# A two-helix minibinder for the bacterial EXLDI protein

The binder covers a varied surface on the bacterial EXLDI protein. At one end, strands display arginines and aspartates. At the other, short helices and loops present tryptophans among aliphatic side chains. The binder, 63 residues long, lays two helices across this surface. All structures and binding effects described here are computed predictions, and none has been measured.

The target sequence, which may be one domain of the protein: MHIIMHMPTRNVYVSDEDQNLFQEAAELAGGFSPAVSEALREYVKRRKLMRGGAEQVEVDLRTDGIDHRVSFMGRRLVKVQRDHEQGCRIDTVYATAREQFAVVSKVRRVLPSWAEGKEDLWSHPETWDKEFWTVGDRTLTVFANLDELRTADGELAERVDSALHVAPYEVLDI

The starting binder: SLTRKQKRKIYRKIDENADEIMALLKELKALPDSDKKRKKEIKDEIKILIAEIRILFEILNNN

The two are predicted to dock like this:
């Protein structure tokens, strides 16, 4: 016999801004209650995955030629390499202990062939910019949630979302 | 593989070369067109500094 404990009704205020979101969710899930239940289940699962396995992460940053070192508690989720005009961009995303997303961005530099002395260097406007001749910035950006990350970088957010939905290990009943 | 101390030394050398390139470019821009010998010397020195930066980038990229 399944005994269901009766919980008190809980109210959710829906702002004018969110009316369409809530209506769409209810249509997709077949009602407000199942929409809310599904959303909360995914939210709790994601928050538990973000809190697990946090370790001290130390990162050397470089902004406008100034080096400094930062430390936080986090767990690496993804490391993504993408094409960049002077080489490739590498983005490493951490789930922090405060359940945020820390993105460390850097560029691996390669000088273009014209900069290696085969052409008239002096006609290129980049020649006259110190930043062109040095290692690019290594930056840290912290996003409070996945939606903020998605707004800034949709491709990176999709890779992070996928990583959060894959269990790092599974206990098999065998 | 490179240690953190070795990487910092490489970053510093790159910045030093970049600073010297900027200083030489400023001198080059200030020279009269008639001073062709000094302009060539500056351009040659800049190319050496660039070649050093290229090598340092390669070292960082391979580690």
């Amino acid at each position: 016999m399944h005994i269901i404990m009766h919980m008190p009704t809980r109210n959710v205020y829906v702002s004018d801004e969110d009316q369409n979101l809530f209506q769409e969710a209810a249509e997709l899930a077949g009602g407000f209650s199942p929409a809310v239940s599904e959303a909360l289940r995914e939210y709790v699962k994601r928050r538990k995955l973000m809190r697990g396995g946090a370790e001290q992460v130390e990162v050397d940053l470089r902004t406008d030629g100034i080096d400094h070192r930062v430390s936080f508690m986090g767990r690496r989720l993804v490391k993504v390499q993408r094409d960049h005009e002077q080489g490739c961009r590498i983005d490493t995303v951490y789930a922090t202990a405060r359940e945020q997303f820390a993105v460390v961005s850097k560029v691996r530099r390669v000088l273009p062939s014209w900069a290696e002395g085969k052409e008239d260097l002096w006609s290129h406007p980049e020649t006259w910019d110190k930043e062109f001749w040095t290692v690019g910035d290594r930056t840290l950006t912290v996003f409070a949630n996945l939606d903020e990350l998605r707004t800034a970088d949709g491709e990176l957010a999709e890779r992070v979302d996928s990583a959060l939905h894959v269990a790092p290990y599974e206990v098999l009943d065998i | 593989s490179l240690t953190r101390k070795q990487k910092r030394k490489i970053y510093r050398k790159i910045d030093e070369n970049a600073d010297e390139i900027m200083a030489l470019l400023k001198e080059l821009k200030a020279l009269p067109d008639s001073d062709k010998k000094r302009k060539k010397e500056i351009k040659d020195e800049i190319k050496i500094l660039i070649a050093e930066i290229r090598i340092l980038f390669e070292i960082l990229n391979n580690n």

Each candidate makes one swap in the working design, the best binder predicted so far, and is compared with it. A swap is carried forward only if it improves the prediction.

## 1. A18L

Ala18, on the binder's first helix, lies against target Lys130 and Trp133. With leucine in its place, the candidate is a much poorer predicted binder, and no reliable bound arrangement emerges. The helix probably sits so close to the target here that a larger side chain has no room.

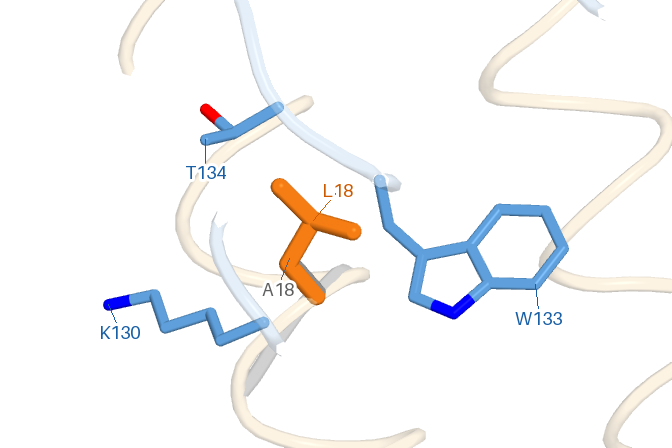
A18L overlaid on the earlier design's pose near target Lys130, Trp133 and Thr134, with the old side chain gray, the new one orange and target residues blue. The close-ups each come from a single predicted structure, whose polar contacts are dashed; some don't hold up in repeat predictions, and the text doesn't count them.

## 2. D15N

One turn earlier, binder Asp15 forms a salt bridge with target Arg62. Changing it to asparagine is predicted to be neutral, so aspartate stays. The amide gives up the salt bridge and hydrogen-bonds to target Lys130. One polar contact seems to substitute for another, suggesting that the charge is dispensable.

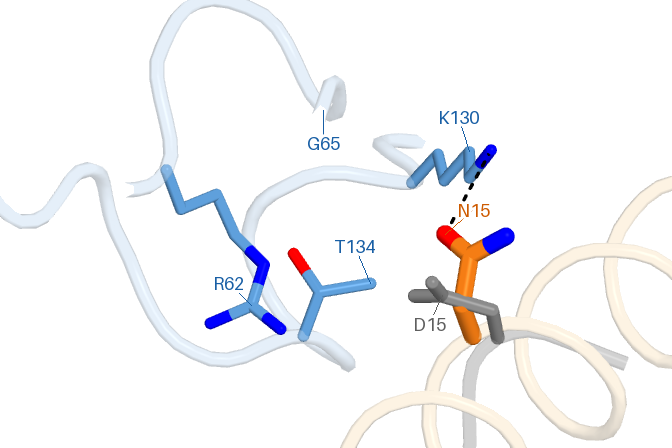
D15N with target Arg62, Gly65, Lys130 and Thr134.

## 3. D15W

Tryptophan now replaces the same aspartate, the partner of target Arg62. This swap is predicted to be strongly deleterious, leaving the binder's placement uncertain. Since asparagine is tolerated, the lost charge is an unlikely explanation. More plausibly, a bulky indole does not fit this polar site.

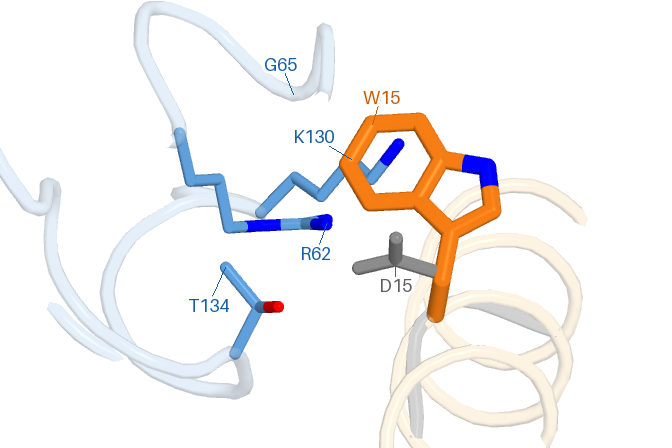
D15W overlaid on the earlier design's pose, with target Arg62, Gly65, Lys130 and Thr134.

## 4. F57S

Phe57, on the binder's second helix, rests against target Arg109, Leu111, Thr134 and Val135. Serine here gives a far poorer predicted binder with no dependable pose. Its short, polar side chain presumably cannot cover the largely nonpolar patch that the ring occupies.

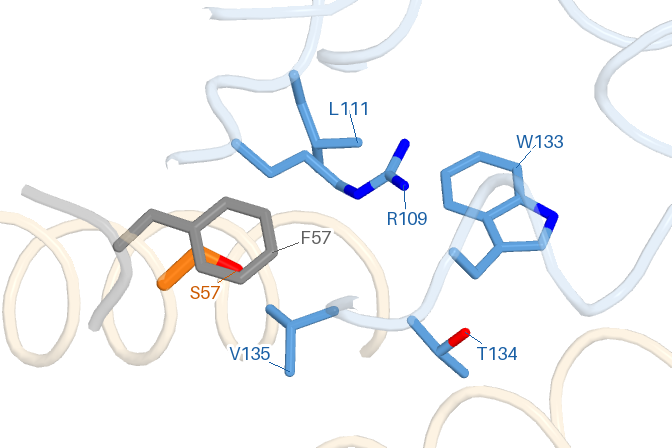
F57S with target Arg109, Leu111, Trp133, Thr134 and Val135.

## 5. L25K

Binder Leu25, in the first helix, contacts target Trp122, Thr127 and Trp128. The swap to lysine is predicted to be neutral and is not kept. Lysine still lies along Thr127 and Trp128 and adds a hydrogen bond to Thr127, but leaves Trp122. Nearby, binder Ile46 also parts from Trp122, and binder Ile50 shifts from target Leu121 to Glu116. The gains and losses may roughly cancel.

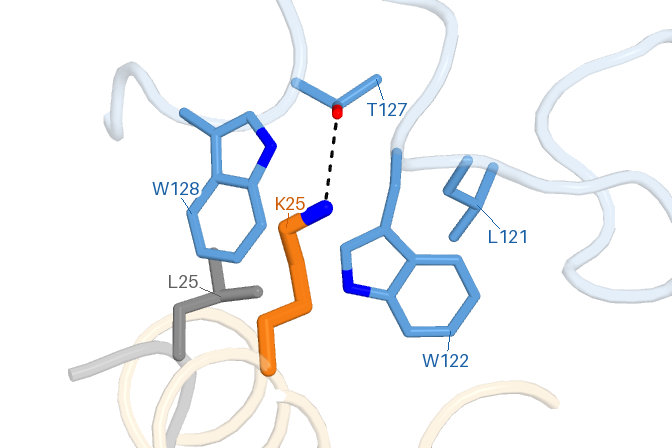
L25K with target Leu121, Trp122, Thr127 and Trp128.

## 6. F57N

Asparagine takes the place of binder Phe57, whose ring meets target Arg109, Leu111, Thr134 and Val135. The result is a poorer predicted binder, though the drop is smaller than with serine. Asparagine only grazes Arg109, Leu111 and Val135, and binder Ala18 loses touch with target Trp133. Again, a small polar group appears to leave the site underfilled.

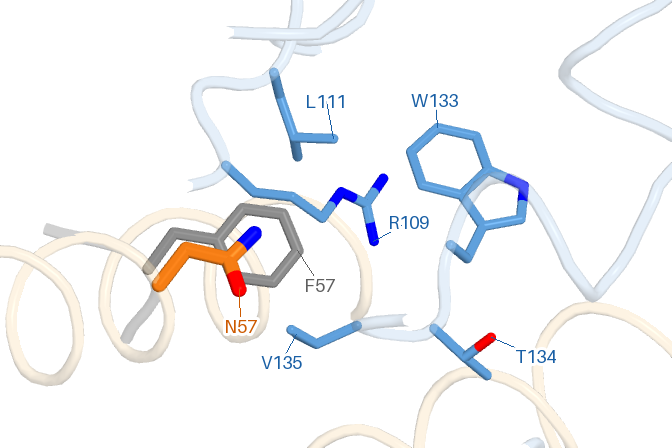
F57N with target Arg109, Leu111, Trp133, Thr134 and Val135.

## 7. L25R

This candidate puts arginine at binder position 25, where leucine touches target Trp122, Thr127 and Trp128. The swap is predicted to be highly deleterious, and the complex cannot be modelled with confidence. Positive charge alone is probably not responsible, because lysine is accepted. The broad guanidinium group may be harder to accommodate.

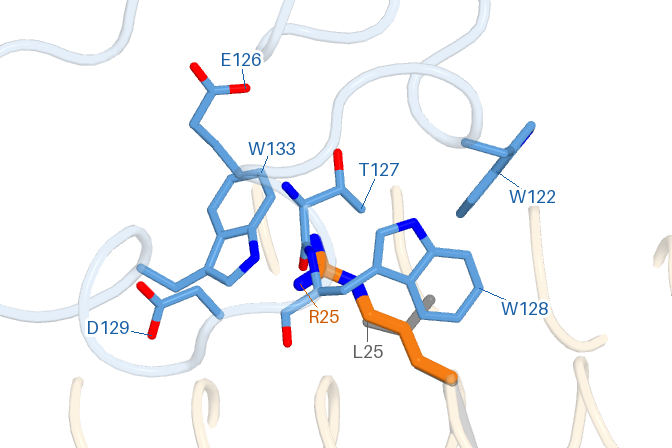
L25R overlaid on the earlier design's pose, with target Trp122, Glu126, Thr127, Trp128, Asp129 and Trp133.

## 8. L25V

Valine shortens binder Leu25, which reaches target Trp122, Thr127 and Trp128. The candidate is a much poorer predicted binder and lacks a well-defined pose. Valine may fall short of the tryptophans, and branching at its beta carbon makes it less suited to a helix. Being hydrophobic does not seem to be enough.

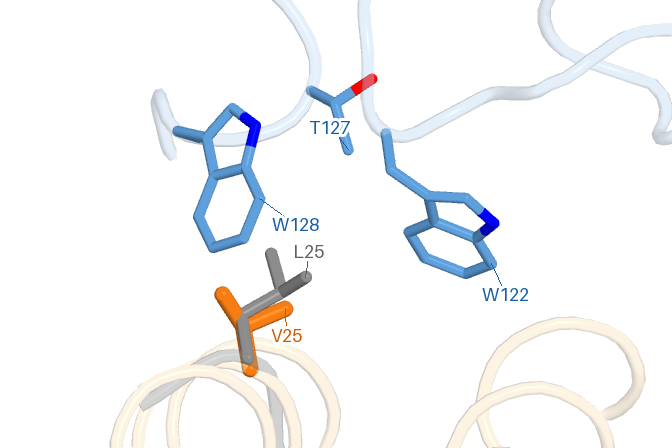
L25V overlaid on the earlier design's pose, with target Trp122, Thr127 and Trp128.

## 9. Y11W

Tyr11, in the binder's first helix, leans on target Val135 and Arg138. Enlarging it to tryptophan is predicted to be strongly deleterious. No trustworthy pose is available to show why, but the fused rings may crowd this part of the interface.

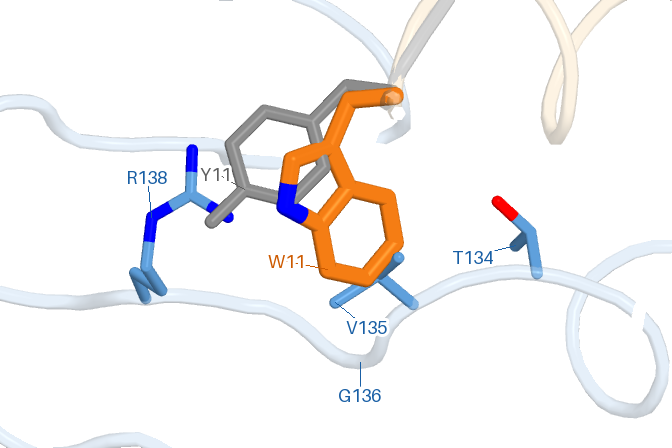
Y11W overlaid on the earlier design's pose, with target Thr134, Val135, Gly136 and Arg138.

## 10. R4F

Near the start of the first helix, binder Arg4 sits against target Arg69, bringing like charges together. Phenylalanine here makes a better predicted binder, and this candidate becomes the working design. The ring contacts target Asp60 and Arg69, while binder Lys7 gains a salt bridge to Asp60. The likely benefit is relief of charge repulsion, together with a flat surface for the target's arginine to lie against.

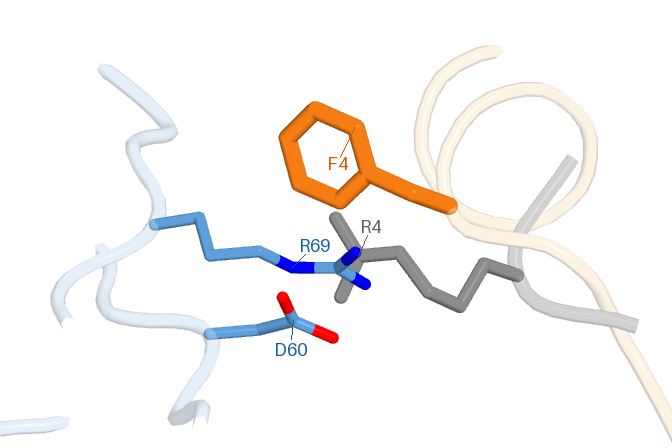
R4F with target Asp60 and Arg69.

## 11. Y11D

In the working design, binder Tyr11 touches target Asp67, Val135 and Arg138, and hydrogen-bonds to the last of these. Replacing it with aspartate is predicted to be beneficial, so the working design now carries R4F/Y11D.

Asp11 forms salt bridges with target Arg62 and Arg138, which apparently outweigh its closeness to the negative target Asp67. Binder Lys7 also settles against target Asp60, and binder Ile14 against target Thr134. Together with the tryptophan result, this suggests that complementary charge matters more here than aromatic bulk.

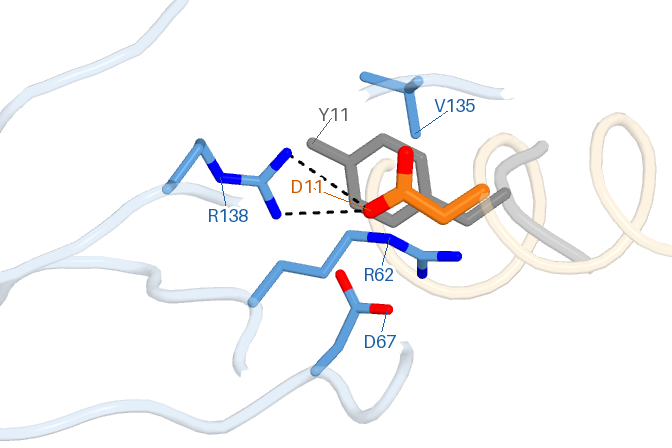
Y11D with target Arg62, Asp67, Val135 and Arg138.

## 12. R8K

Binder Arg8, on the first helix, rests on target Asp67. Lysine is an equally good predicted binder at this position, more or less, and arginine is retained. The new side chain keeps both the contact and the positive charge, so the guanidinium group seems to offer nothing special.

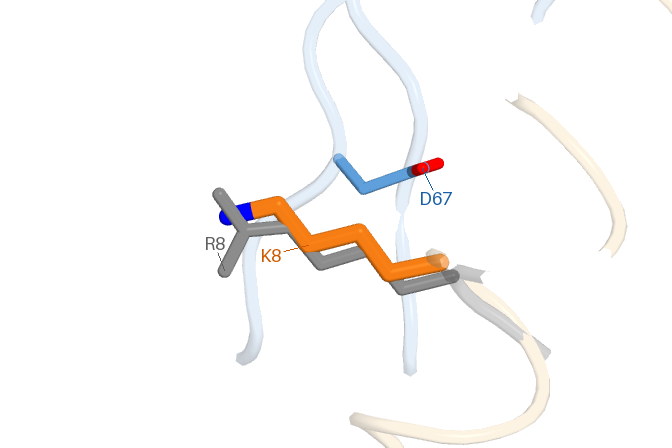
R8K with target Asp67.

## 13. L28R

Toward the end of the first helix, binder Leu28 lies on target Trp122. An arginine here is predicted to be severely deleterious. It still touches Trp122, and the only contact lost is a distant one, between binder Asp11 and target Asp67. The contacts do not explain so large an effect, although a charge may be unwelcome in this hydrophobic cluster.

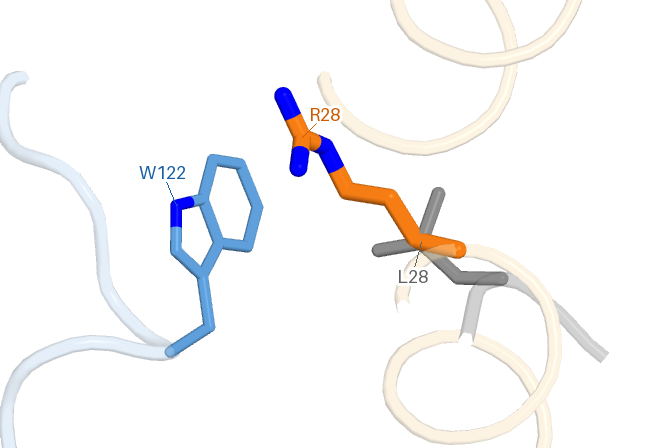
L28R with target Trp122.

## 14. K7Y

Lys7 of the binder's first helix lies against target Asp60 in a salt bridge. Substituting tyrosine is predicted to be neutral, and lysine remains. The ring touches Asp60 without pairing charges. Binder Phe4 loses that same aspartate and binder Asp11 loses its bridge to target Arg62, but the backbone of binder Leu2 gains a hydrogen bond to target Arg69. This region seems able to rearrange at little net cost.

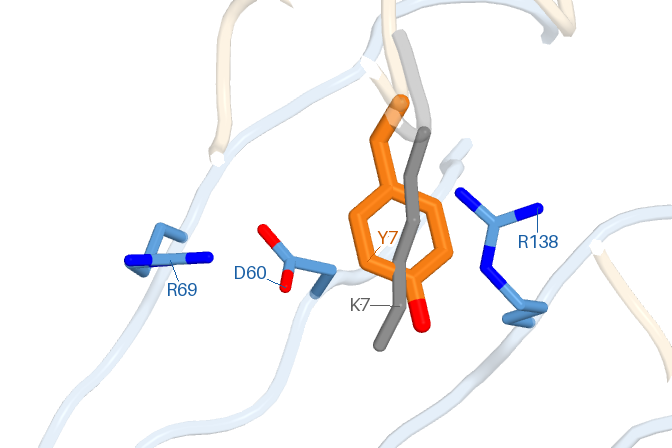
K7Y with target Asp60, Arg69 and Arg138.

## 15. L60F

Binder Leu60, late in the second helix, only brushes target Val135. With phenylalanine, the candidate is a poorer predicted binder. The ring does reach target Val135 and Arg138, and binder Phe57 picks up target Trp133, while binder Asp11 loses target Asp67. These changes give no clear cause, though the ring might disturb the charge pairing around Arg138.

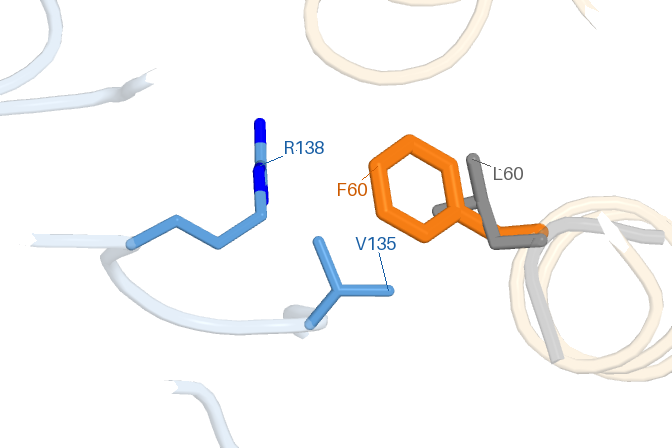
L60F with target Val135 and Arg138.

## 16. F57R

Arginine replaces binder Phe57 in its site among target Arg109, Leu111, Thr134 and Val135. The candidate is a far poorer predicted binder. Arg57 touches Arg109 and Leu111 and hydrogen-bonds to the backbone of target Phe132, Trp133 and Thr134, but it sets a positive charge beside Arg109.

The first helix is affected too. Binder Arg8 approaches target Arg69, another like charge, and binder Phe4 and Lys7 lose contacts with the target's strands. The new hydrogen bonds probably cannot repay the repulsion and the missing ring.

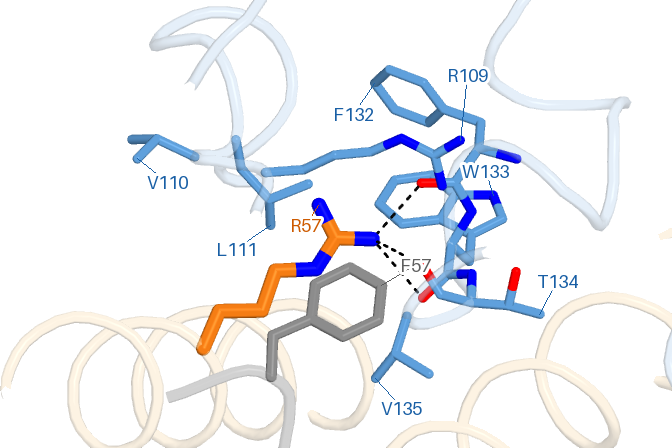
F57R with target Arg109, Val110, Leu111, Phe132, Trp133, Thr134 and Val135.

## 17. L25Q

Glutamine is substituted for binder Leu25, the neighbor of target Trp122, Thr127 and Trp128. The swap is predicted to be neutral, and leucine stays. Gln25 keeps both tryptophans but leaves Thr127. Binder Lys43 moves off Trp122, and binder Ile50 gains target Glu116. Across the variants, shape seems to count for more than polarity: leucine, lysine and glutamine may offer enough reach without arginine's bulk.

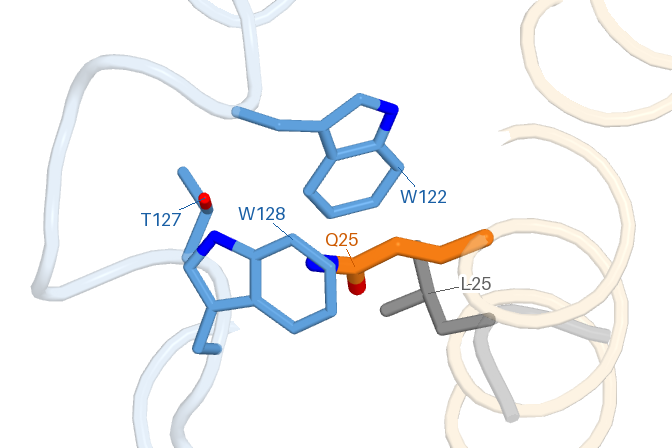
L25Q with target Trp122, Thr127 and Trp128.

## 18. I50Y

Binder Ile50, midway along the second helix, nestles against target Leu121 and Trp133. Tyrosine here is predicted to be strongly deleterious. It keeps Trp133 but leaves Leu121 for target Leu111, Ala115 and Glu116, hydrogen-bonding to the Glu116 backbone. Binder Asp11 again loses target Asp67. Despite its wider contacts, the long ring may fit less well than compact isoleucine.

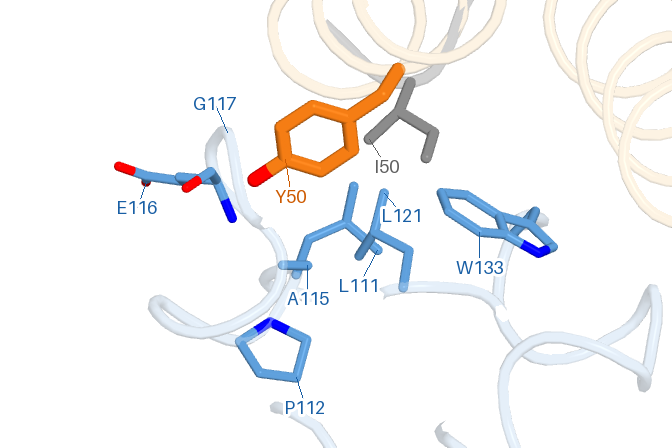
I50Y with target Leu111, Pro112, Ala115, Glu116, Gly117, Leu121 and Trp133.

## 19. N61H

At the end of the second helix, binder Asn61 rests on target Arg108, with a backbone hydrogen bond to that residue and another hydrogen bond to the backbone of target Arg109. Histidine yields a poorer predicted binder. It touches target Arg108, Arg109 and Val110 and keeps the bond to Arg109, but the bond to Arg108 disappears. The smaller amide may better suit the geometry of this strand.

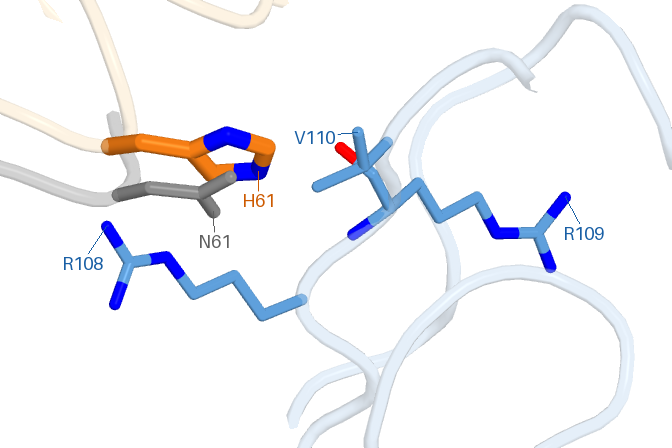
N61H with target Arg108, Arg109 and Val110.

## The resulting design

The best design overall carries R4F/Y11D. It is a much better predicted binder than the starting design, and its interface is modelled with confidence.

Its sequence: SLTFKQKRKIDRKIDENADEIMALLKELKALPDSDKKRKKEIKDEIKILIAEIRILFEILNNN

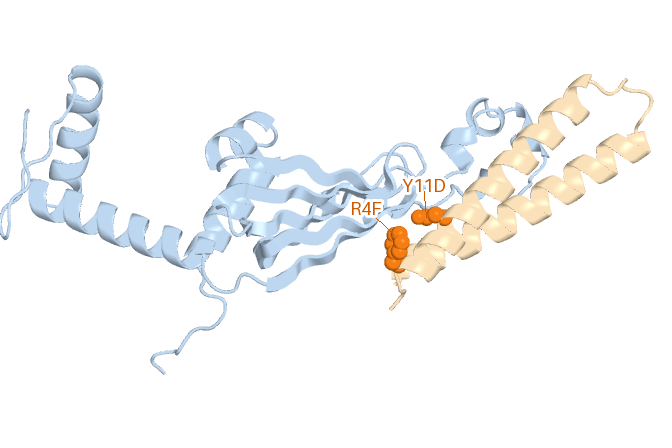
The final complex, with the target pale blue, the binder pale orange and the side chains that differ from the start as orange spheres.

## What this target wants from a binder

On the charged strands, the predictions favor complementing the target's arginines. Binder position 4 does better with phenylalanine than with arginine beside target Arg69, and position 11 with aspartate between target Arg62 and Arg138. Positions 7, 8 and 15 allow some variation, but tryptophan is best avoided at 11 and 15.

Over the nonpolar surface, the predictions favor a close fit. Binder Phe57 appears to be an anchor, since serine, asparagine and arginine all do worse. Position 18 suits a small alanine, position 50 a compact isoleucine, and position 28 a leucine against target Trp122. Position 25 accepts leucine, lysine or glutamine, but neither valine nor arginine. At the end of the second helix, leucine at 60 and a hydrogen-bonding asparagine at 61 are preferred to the rings tried there.

In general, the predictions argue against placing positive charge directly beside the target's arginines, and against enlarging a side chain merely to touch more of the surface.